# Fitting a minibinder to a PAS domain protein from Cytophagales

Let's begin with the surface the binder covers. It is mostly helical, with some strand and loop, and it mixes hydrophobic side chains with charged ones. It belongs to our target, a PAS domain S-box-containing protein from Cytophagales.

Here is the target: MSKKNLDRMMCLDVFLMSLSLEERRALQAYIFSSTTSKHILECFDVASLSWQVRLDDNRDRQYLQKIALQMQWQNNLNEILQKPYEALVLTNAERVILWVNKGFETMTGYRTCEVLGKRPSFLQGKNTDPNTRLQFRQKLQEGKNFDLTIVNYRKNGEEYFCRVEIHPLTSPLGQISHYLALEQEI

And here is the starting minibinder, 65 residues long: SPSEKIRFLLAKLISFIKNKPSEEDIEELKDELREILEDDKLSDKQRDAADFMMIELVIIMDQRQ

In silico complex, binder last:
């Protein structure tokens, strides 16, 4: 097994660091009793006590930075995440949702497991302006940063206005491989 | 119990990361996670664990494209 397989525990590493010391010890003991190997022990060693102190209020940034290490995007993610947002949505180039933050769940009323694998357009509805949908598609094709306000619908059916700032993320080969959306309800 | 199921599925996911699982294996684990996530008695941390396991599986499938 290669080092890259261990590095692919991106979001799970951050989750493991959010557990209390007792919870983590219980999980490690369970893992050791059933499937113990050197590589499993190395995964838990990544969750050092120094990392526990650094997980406080920046979970979104930590999760996304871990994903960025795997994807090797050329963009400056730290600079992008200095911009204001309430919700974050990461999609691949086909606009399929790969990850959302907790702010997205709060904003939309959908849980993470309900939205993974869908396209963000599922939030649109009756009063979503067709001209705004067209502008969204046109701006995506341009391949540059942009923002638009669009009408979306929560899980409970409530209409809301969402400012969506889209950042195309480029692979090491220079192709747009992903999109990161910074969202604010207005 | 939900706690034992989550630990079992986490060990299974770690095994998948170490071994190259089939698409069918990945979809089966996603289905098991969806079943657990329908349980109203899960704690917030148990839900977070299941959500993060789903994210790992979705990313693994995306990287195979």
């Amino acid at each position: 097994m290669s080092k890259k397989n261990l590095d692919r525990m991106m979001c799970l590493d951050v989750f493991l660091m959010s557990l209390s010391l007792e919870e983590r010890r219980a999980l490690q003991a369970y893992i050791f009793s059933s499937t113990t190997s050197k590589h499993i022990l190395e995964c838990f060693d990544v969750a050092s006590l120094s990392w526990q102190v650094r997980l406080d209020d920046n979970r979104d940034r930590q999760y996304l930075q871990k994903i960025a290490l795997q994807m090797q995007w050329q963009n400056n993610l730290n600079e992008i995440l200095q911009k204001p947002y309430e919700a974050l949505v990461l999609t691949n180039a086909e606009r399929v949702i790969l990850w959302v933050n907790k702010g997205f769940e709060t904003m939309t009323g959908y849980r993470t497991c309900e939205v993974l694998g869908k396209r963000p357009s599922f939030l649109q509805g009756k009063n979503t302006d067709p001209n705004t949908r067209l502008q969204f598609r046109q701006k995506l094709q341009e391949g540059k940063n942009f923002d638009l306000t669009i009408v979306n619908y929560r899980k409970n059916g409530e209409e809301y206005f969402c400012r969506v700032e889209i950042h195309p993320l480029t692979s090491p080969l220079g192709q747009i491989s992903h999109y990161l959306a910074l969202e604010q309800e207005i | 119990s939900p706690s034992e199921k989550i630990r079992f599925l986490l060990a299974k996911l770690i095994s998948f990361i170490k071994n190259k699982p089939s698409e069918e294996d990945i979809e089966e684990l996603k289905d098991e996670l969806r079943e657990i996530l329908e349980d109203d008695k899960l704690s917030d941390k148990q839900r977070d664990a299941a959500d993060f396991m789903m994210i790992e599986l979705v990313i693994i499938m995306d990287q195979r494209q």

Every structure here is computed, and every binding outcome is read from those predicted interfaces, not measured. Each step makes substitutions in the binder and compares the result with the working design, the best so far.

## Step 1: I17->L + K45->E + A49->F

Position 17 sits in the binder's first helix, 45 and 49 in its third. The start has no reliable pose, so we cannot say what they touch. I17->L + K45->E + A49->F is predicted to strengthen binding, and becomes the working design. F49 packs against target F15, while L17 and E45 make no lasting contact. The aromatic pairing may help, but the three share the credit.

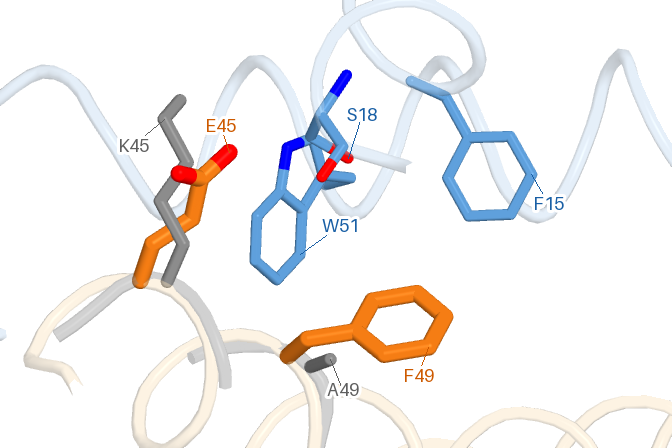
K45->E + A49->F near target F15, S18 and W51, with old side chains gray, new ones orange and target residues blue. In every panel, a dashed line is a polar contact in that particular model; a bond that most other predictions lack is treated as absent in the text.

## Step 2: D48->K + F49->H + E56->A

Here we examine three substitutions in helix 3. D48 forms a salt bridge with target K102, F49 touches target F15, and E56 pairs with target K66 and hydrogen-bonds to Y63. Predicted binding is greatly diminished, and we keep the working design. No dependable pose remains. Reversing a charge, deleting another and making a ring more polar could each contribute.

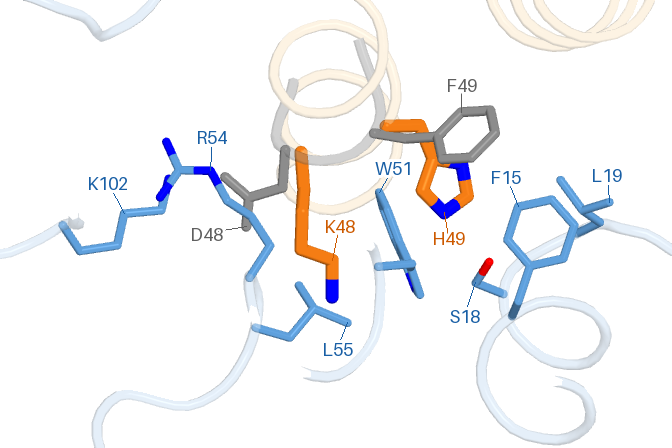
F49->H + D48->K beside target F15 and K102.

## Step 3: S3->Q + E45->A + F52->K

S3 in helix 1, and E45 and F52 in helix 3, have no consistent target contact. Compared with the working design, the binder carrying these substitutions shows a large predicted loss of affinity, and is dropped. Its placement becomes uncertain, which the old contacts don't explain.

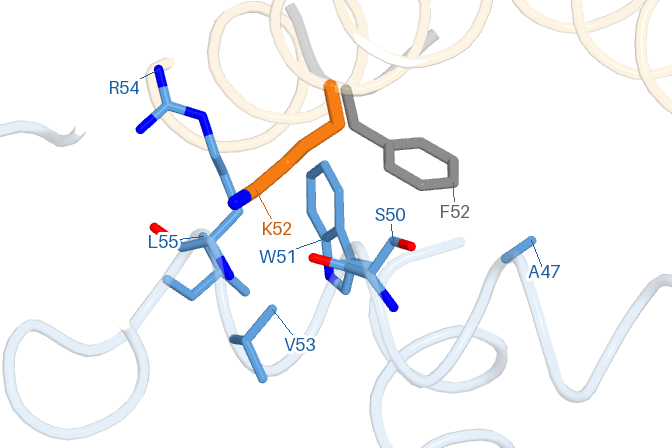
F52->K near target W51, R54 and L55.

## Step 4: S15->A + M54->I

S15, in helix 1, makes no stable contact; M54, in helix 3, just grazes target C113 and L116. S15->A + M54->I is predicted to weaken binding sharply, so we discard it. The pose is no longer well defined. Isoleucine branches close to the backbone and may fit poorly, though we cannot clear the alanine.

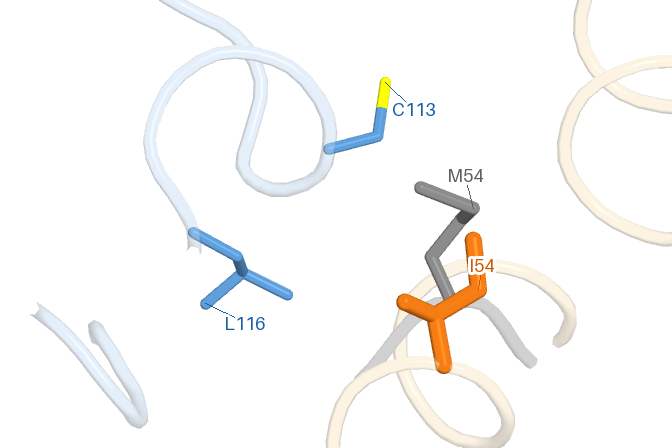
M54->I beside target C113 and L116.

## Step 5: F52->K + Q63->R

Next we pair F52, with no regular target partner, and Q63, which lies against target M71 near the end of helix 3. Predicted binding is much diminished by these substitutions, and we leave them behind. Again there is no trustworthy pose. Steps 3 and 5 share F52->K, which makes the lysine a suspect.

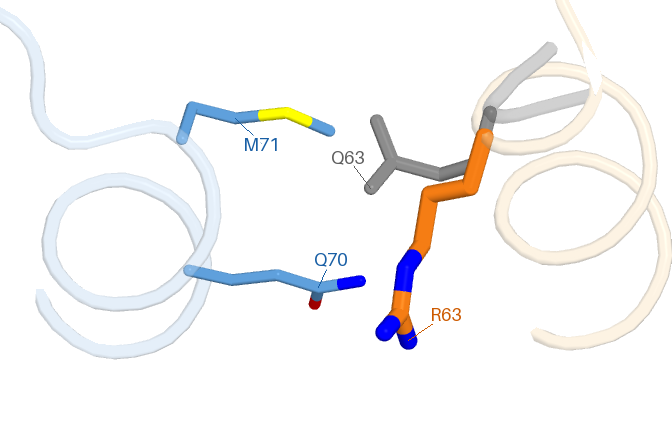
Q63->R near target Q70 and M71.

## Step 6: Q63->R

Now only the glutamine against target M71 changes. Relative to the working design, the binder carrying Q63->R shows a predicted loss of affinity, and is not kept. The pose shifts, and R63 touches target Q70 as well as M71, which doesn't explain the loss. The setback is milder than in step 5, suggesting that F52->K did harm there.

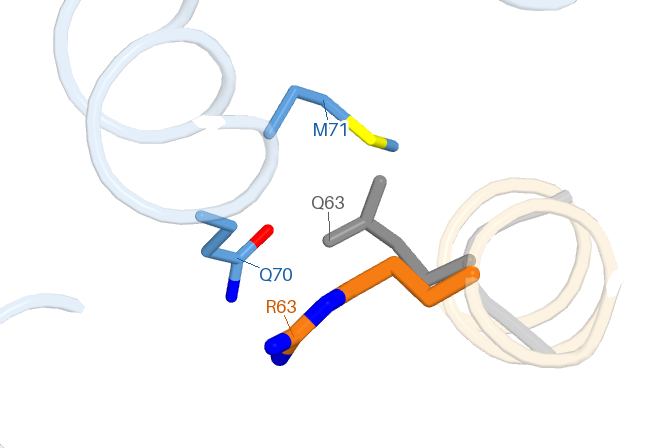
Q63->R alongside target Q70 and M71.

## Step 7: D51->S

D51, in helix 3, rests on target T112, close to the like charge of target E105. D51->S is predicted to weaken binding severely, so the aspartate stays. You might expect relief from repulsion, yet the binder loses its defined pose. Perhaps the packing on T112 matters more; the contacts don't settle it.

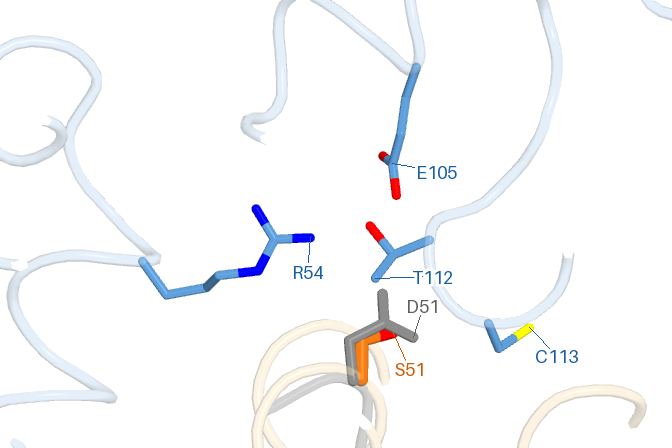
D51->S near target E105 and T112.

## Step 8: M54->L

Here we examine M54 alone, with its faint touch on target C113 and L116. Predicted binding is enhanced, and M54->L joins the working design. Leucine packs against both residues, probably because its helix-friendly, hydrophobic shape suits this patch. The pose shifts too: binder R34 hydrogen-bonds to the backbone of target L116, and binder R47 leaves target R111 for a salt bridge with E105, though it nears the positive K102.

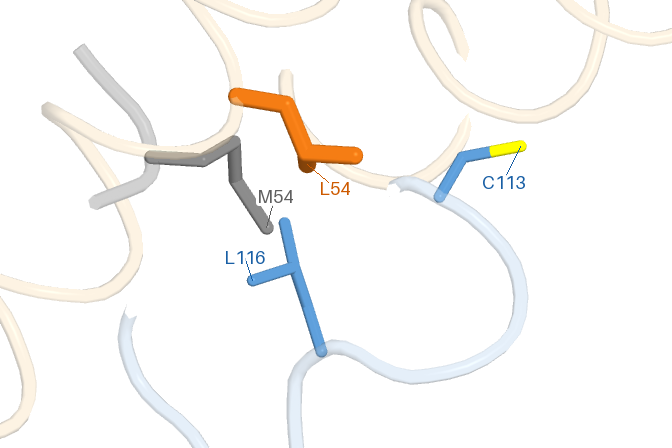
M54->L next to target C113 and L116.

## Step 9: E45->D + F49->L + D51->L

In the current pose, E45 and F49 have no lasting contact, while D51 still sits on target T112 near E105. Against the working design, this variant shows a steep predicted loss of affinity, and we set it aside. No clear pose emerges. Losing D51 could be enough, given step 7, but the other substitutions may contribute.

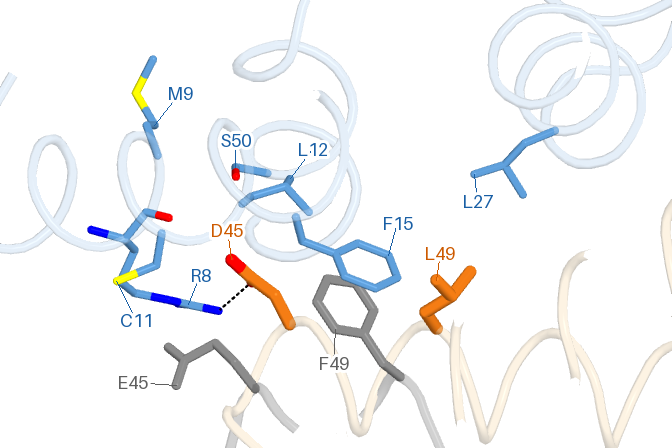
F49->L + E45->D near target R8, C11 and F15.

## Step 10: L10->Q + I55->V

L10, in helix 1, has no steady partner; I55, in helix 3, packs against target Y63, W99, T112 and L116. L10->Q + I55->V is predicted to strengthen binding, and we carry both forward. V55 keeps those contacts except T112, and Q10 makes no consistent one.

The pose shifts, bringing binder R47 against target R111 despite their like charges. Hydrogen bonds from binder R34 to the target's L116 backbone, and from the binder's L37 backbone to target R111, disappear. Smaller valine may seat the helix better, but we cannot separate the two substitutions.

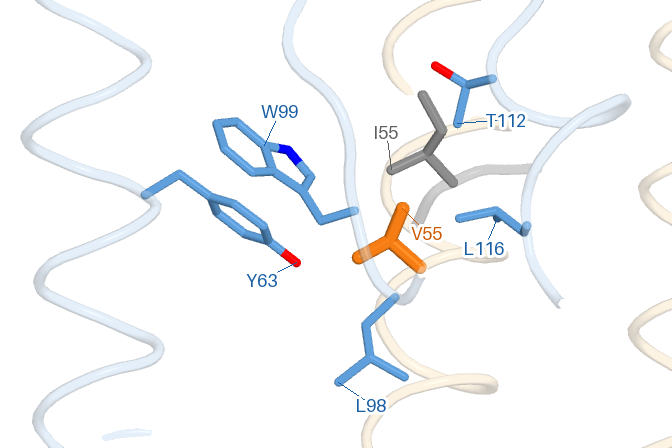
I55->V among target Y63, W99, T112 and L116.

## Step 11: L54->R + I60->S

Both positions lie in helix 3, where L54 covers target C113 and L116 and I60 has no stable target contact. Predicted binding is greatly diminished by the pair, and neither is kept. The pose becomes unreliable. A charge probably suits that hydrophobic patch poorly, and serine might also loosen the binder's fold.

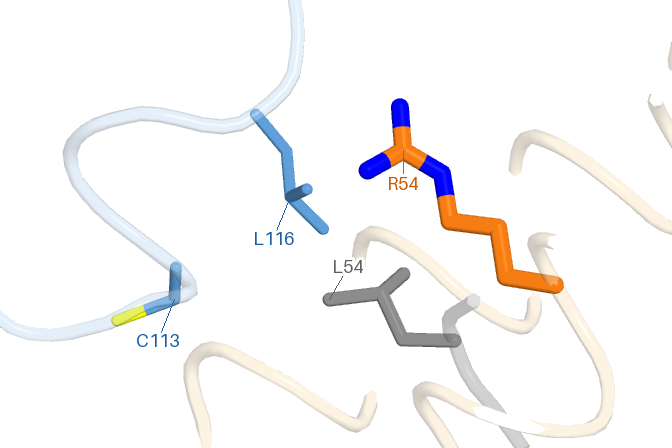
L54->R beside target C113 and L116.

## Step 12: S3->T + L17->E + L54->K

S3 and L17 lack regular target contacts, while L54 lies on target C113 and L116. Compared with the working design, this binder shows a large predicted loss of affinity, and is dropped. It finds no settled placement. A charge at 54 is again plausible as the cause, though glutamate at 17 could matter too.

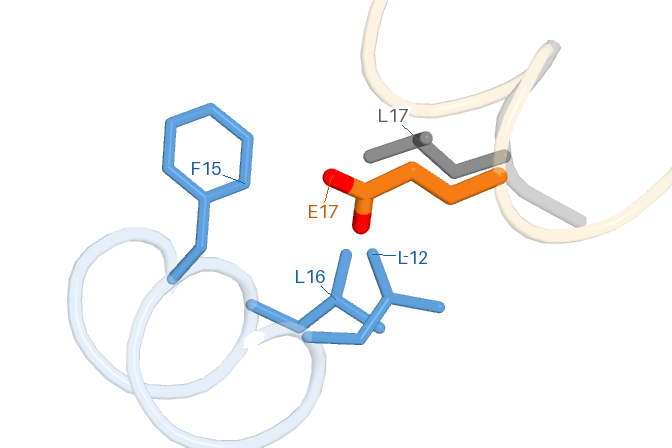
L17->E near target L12, F15 and L16.

## Step 13: R34->P

R34, in helix 2, hydrogen-bonds to the backbone of target C113. R34->P is predicted to weaken binding drastically, so arginine stays. No convincing pose survives. Proline cannot donate that bond and tends to break helices, and either could be responsible.

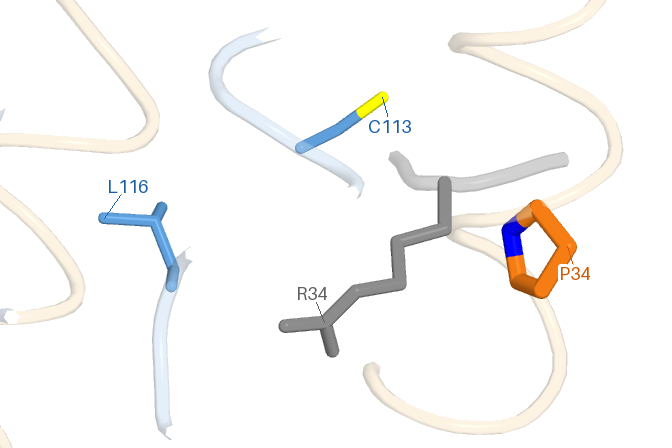
R34->P near target C113 and L116.

## Step 14: L17->M

Here we examine L17, still without a lasting target contact. Predicted binding is essentially unaffected by L17->M, and we retain leucine. Methionine makes no steady contact either, though the pose shifts and binder R34 regains its bond to the target's L116 backbone. The position seems to accept either hydrophobic side chain.

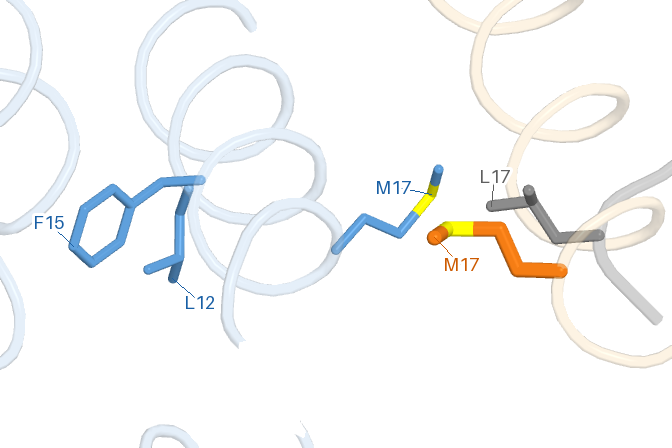
L17->M near target L12, F15 and M17.

## Step 15: F52->L + L54->D + Q63->R

F52 now packs against target T36 and Y63, L54 against target C113 and L116, and Q63 against target M71. Relative to the working design, this variant shows a heavy predicted loss of affinity, and is discarded. Its pose is uncertain. Losing the ring and putting an acid on a hydrophobic patch are both reasonable explanations.

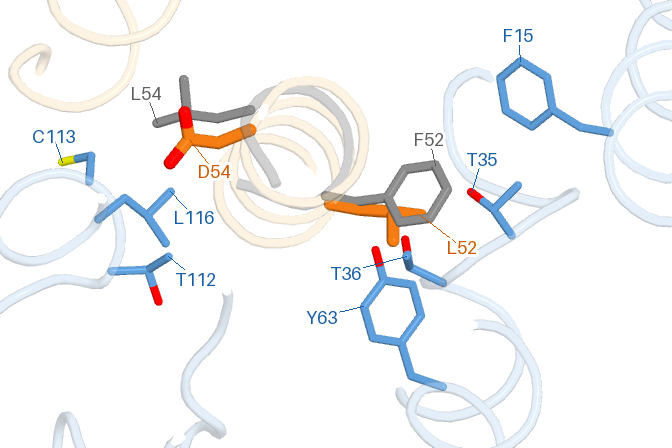
F52->L + L54->D near target T36, Y63, C113 and L116.

## Step 16: Q63->R

Q63 still leans on target M71. Q63->R is predicted to strengthen binding, and enters the working design. R63 touches target Q70 and M71, as in step 6. The pose shifts, binder I59 gains packing on M71, and binder D62 loses a hydrogen bond to target N92. Why the opposite outcome from step 6? The binder has since acquired L54, Q10 and V55, which may position the helix to benefit from arginine.

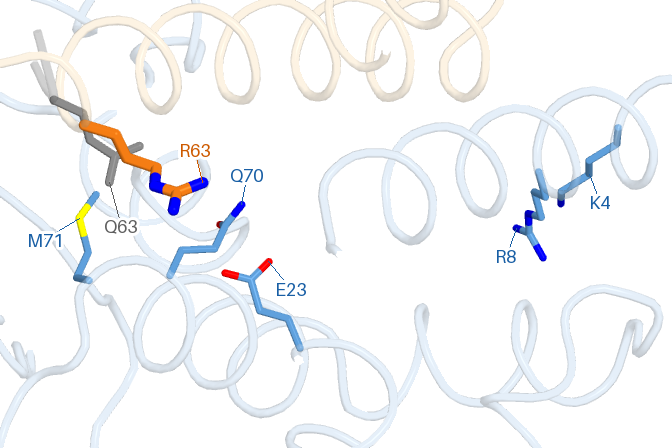
Q63->R with target Q70 and M71.

## What this target wants

The best design overall carries L10->Q + I17->L + K45->E + A49->F + M54->L + I55->V + Q63->R. Its modelled interface is confident, and its predicted binding is far better than the start's.

Here is its sequence: SPSEKIRFLQAKLISFLKNKPSEEDIEELKDELREILEDDKLSDEQRDFADFMLVELVIIMDRRQ

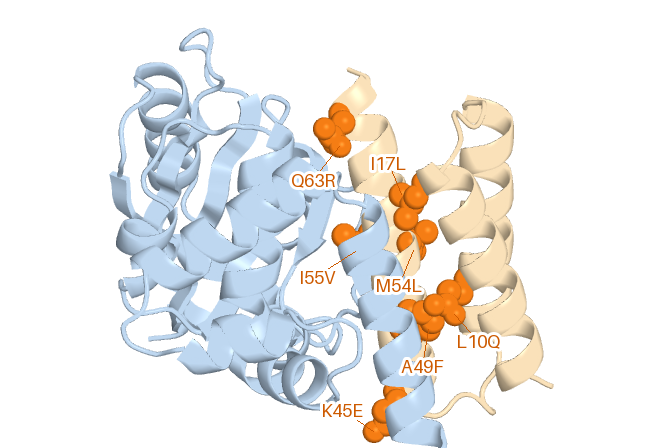
The whole final complex, target pale blue and binder pale orange, with side chains that differ from the start as orange spheres.

The predictions favor a hydrophobic face along binder helix 3. Aromatic F49 and F52 together cover target M10, C11, V14 and F15, with F52 also on Y63. Leucine at 54 fits target C113 and L116, compact V55 meets target Y63, W99 and L116, and V58 and I59 reach target L98. Helix 1 adds packing, with L13 on target V14 and L17 on target M17 and S18.

Around that face, the models favor acids opposite the target's lysines: E45 with K4, D48 with K102 and E56 with K66. Binder D62 hydrogen-bonds to target H178, while binder Q10 and R34 bond to the target's backbone at M10 and C113. Many of these roles rest on the final model, without a test of the position alone.

The predictions argue against serine at 51, despite the aspartate's like-charged neighbor, and against proline at 34. They also disfavor lysine at 52 and charges or isoleucine at 54, although those only come in combination with other substitutions. And they favor arginine at 63 only in the later design, so judge each substitution in the binder that will carry it.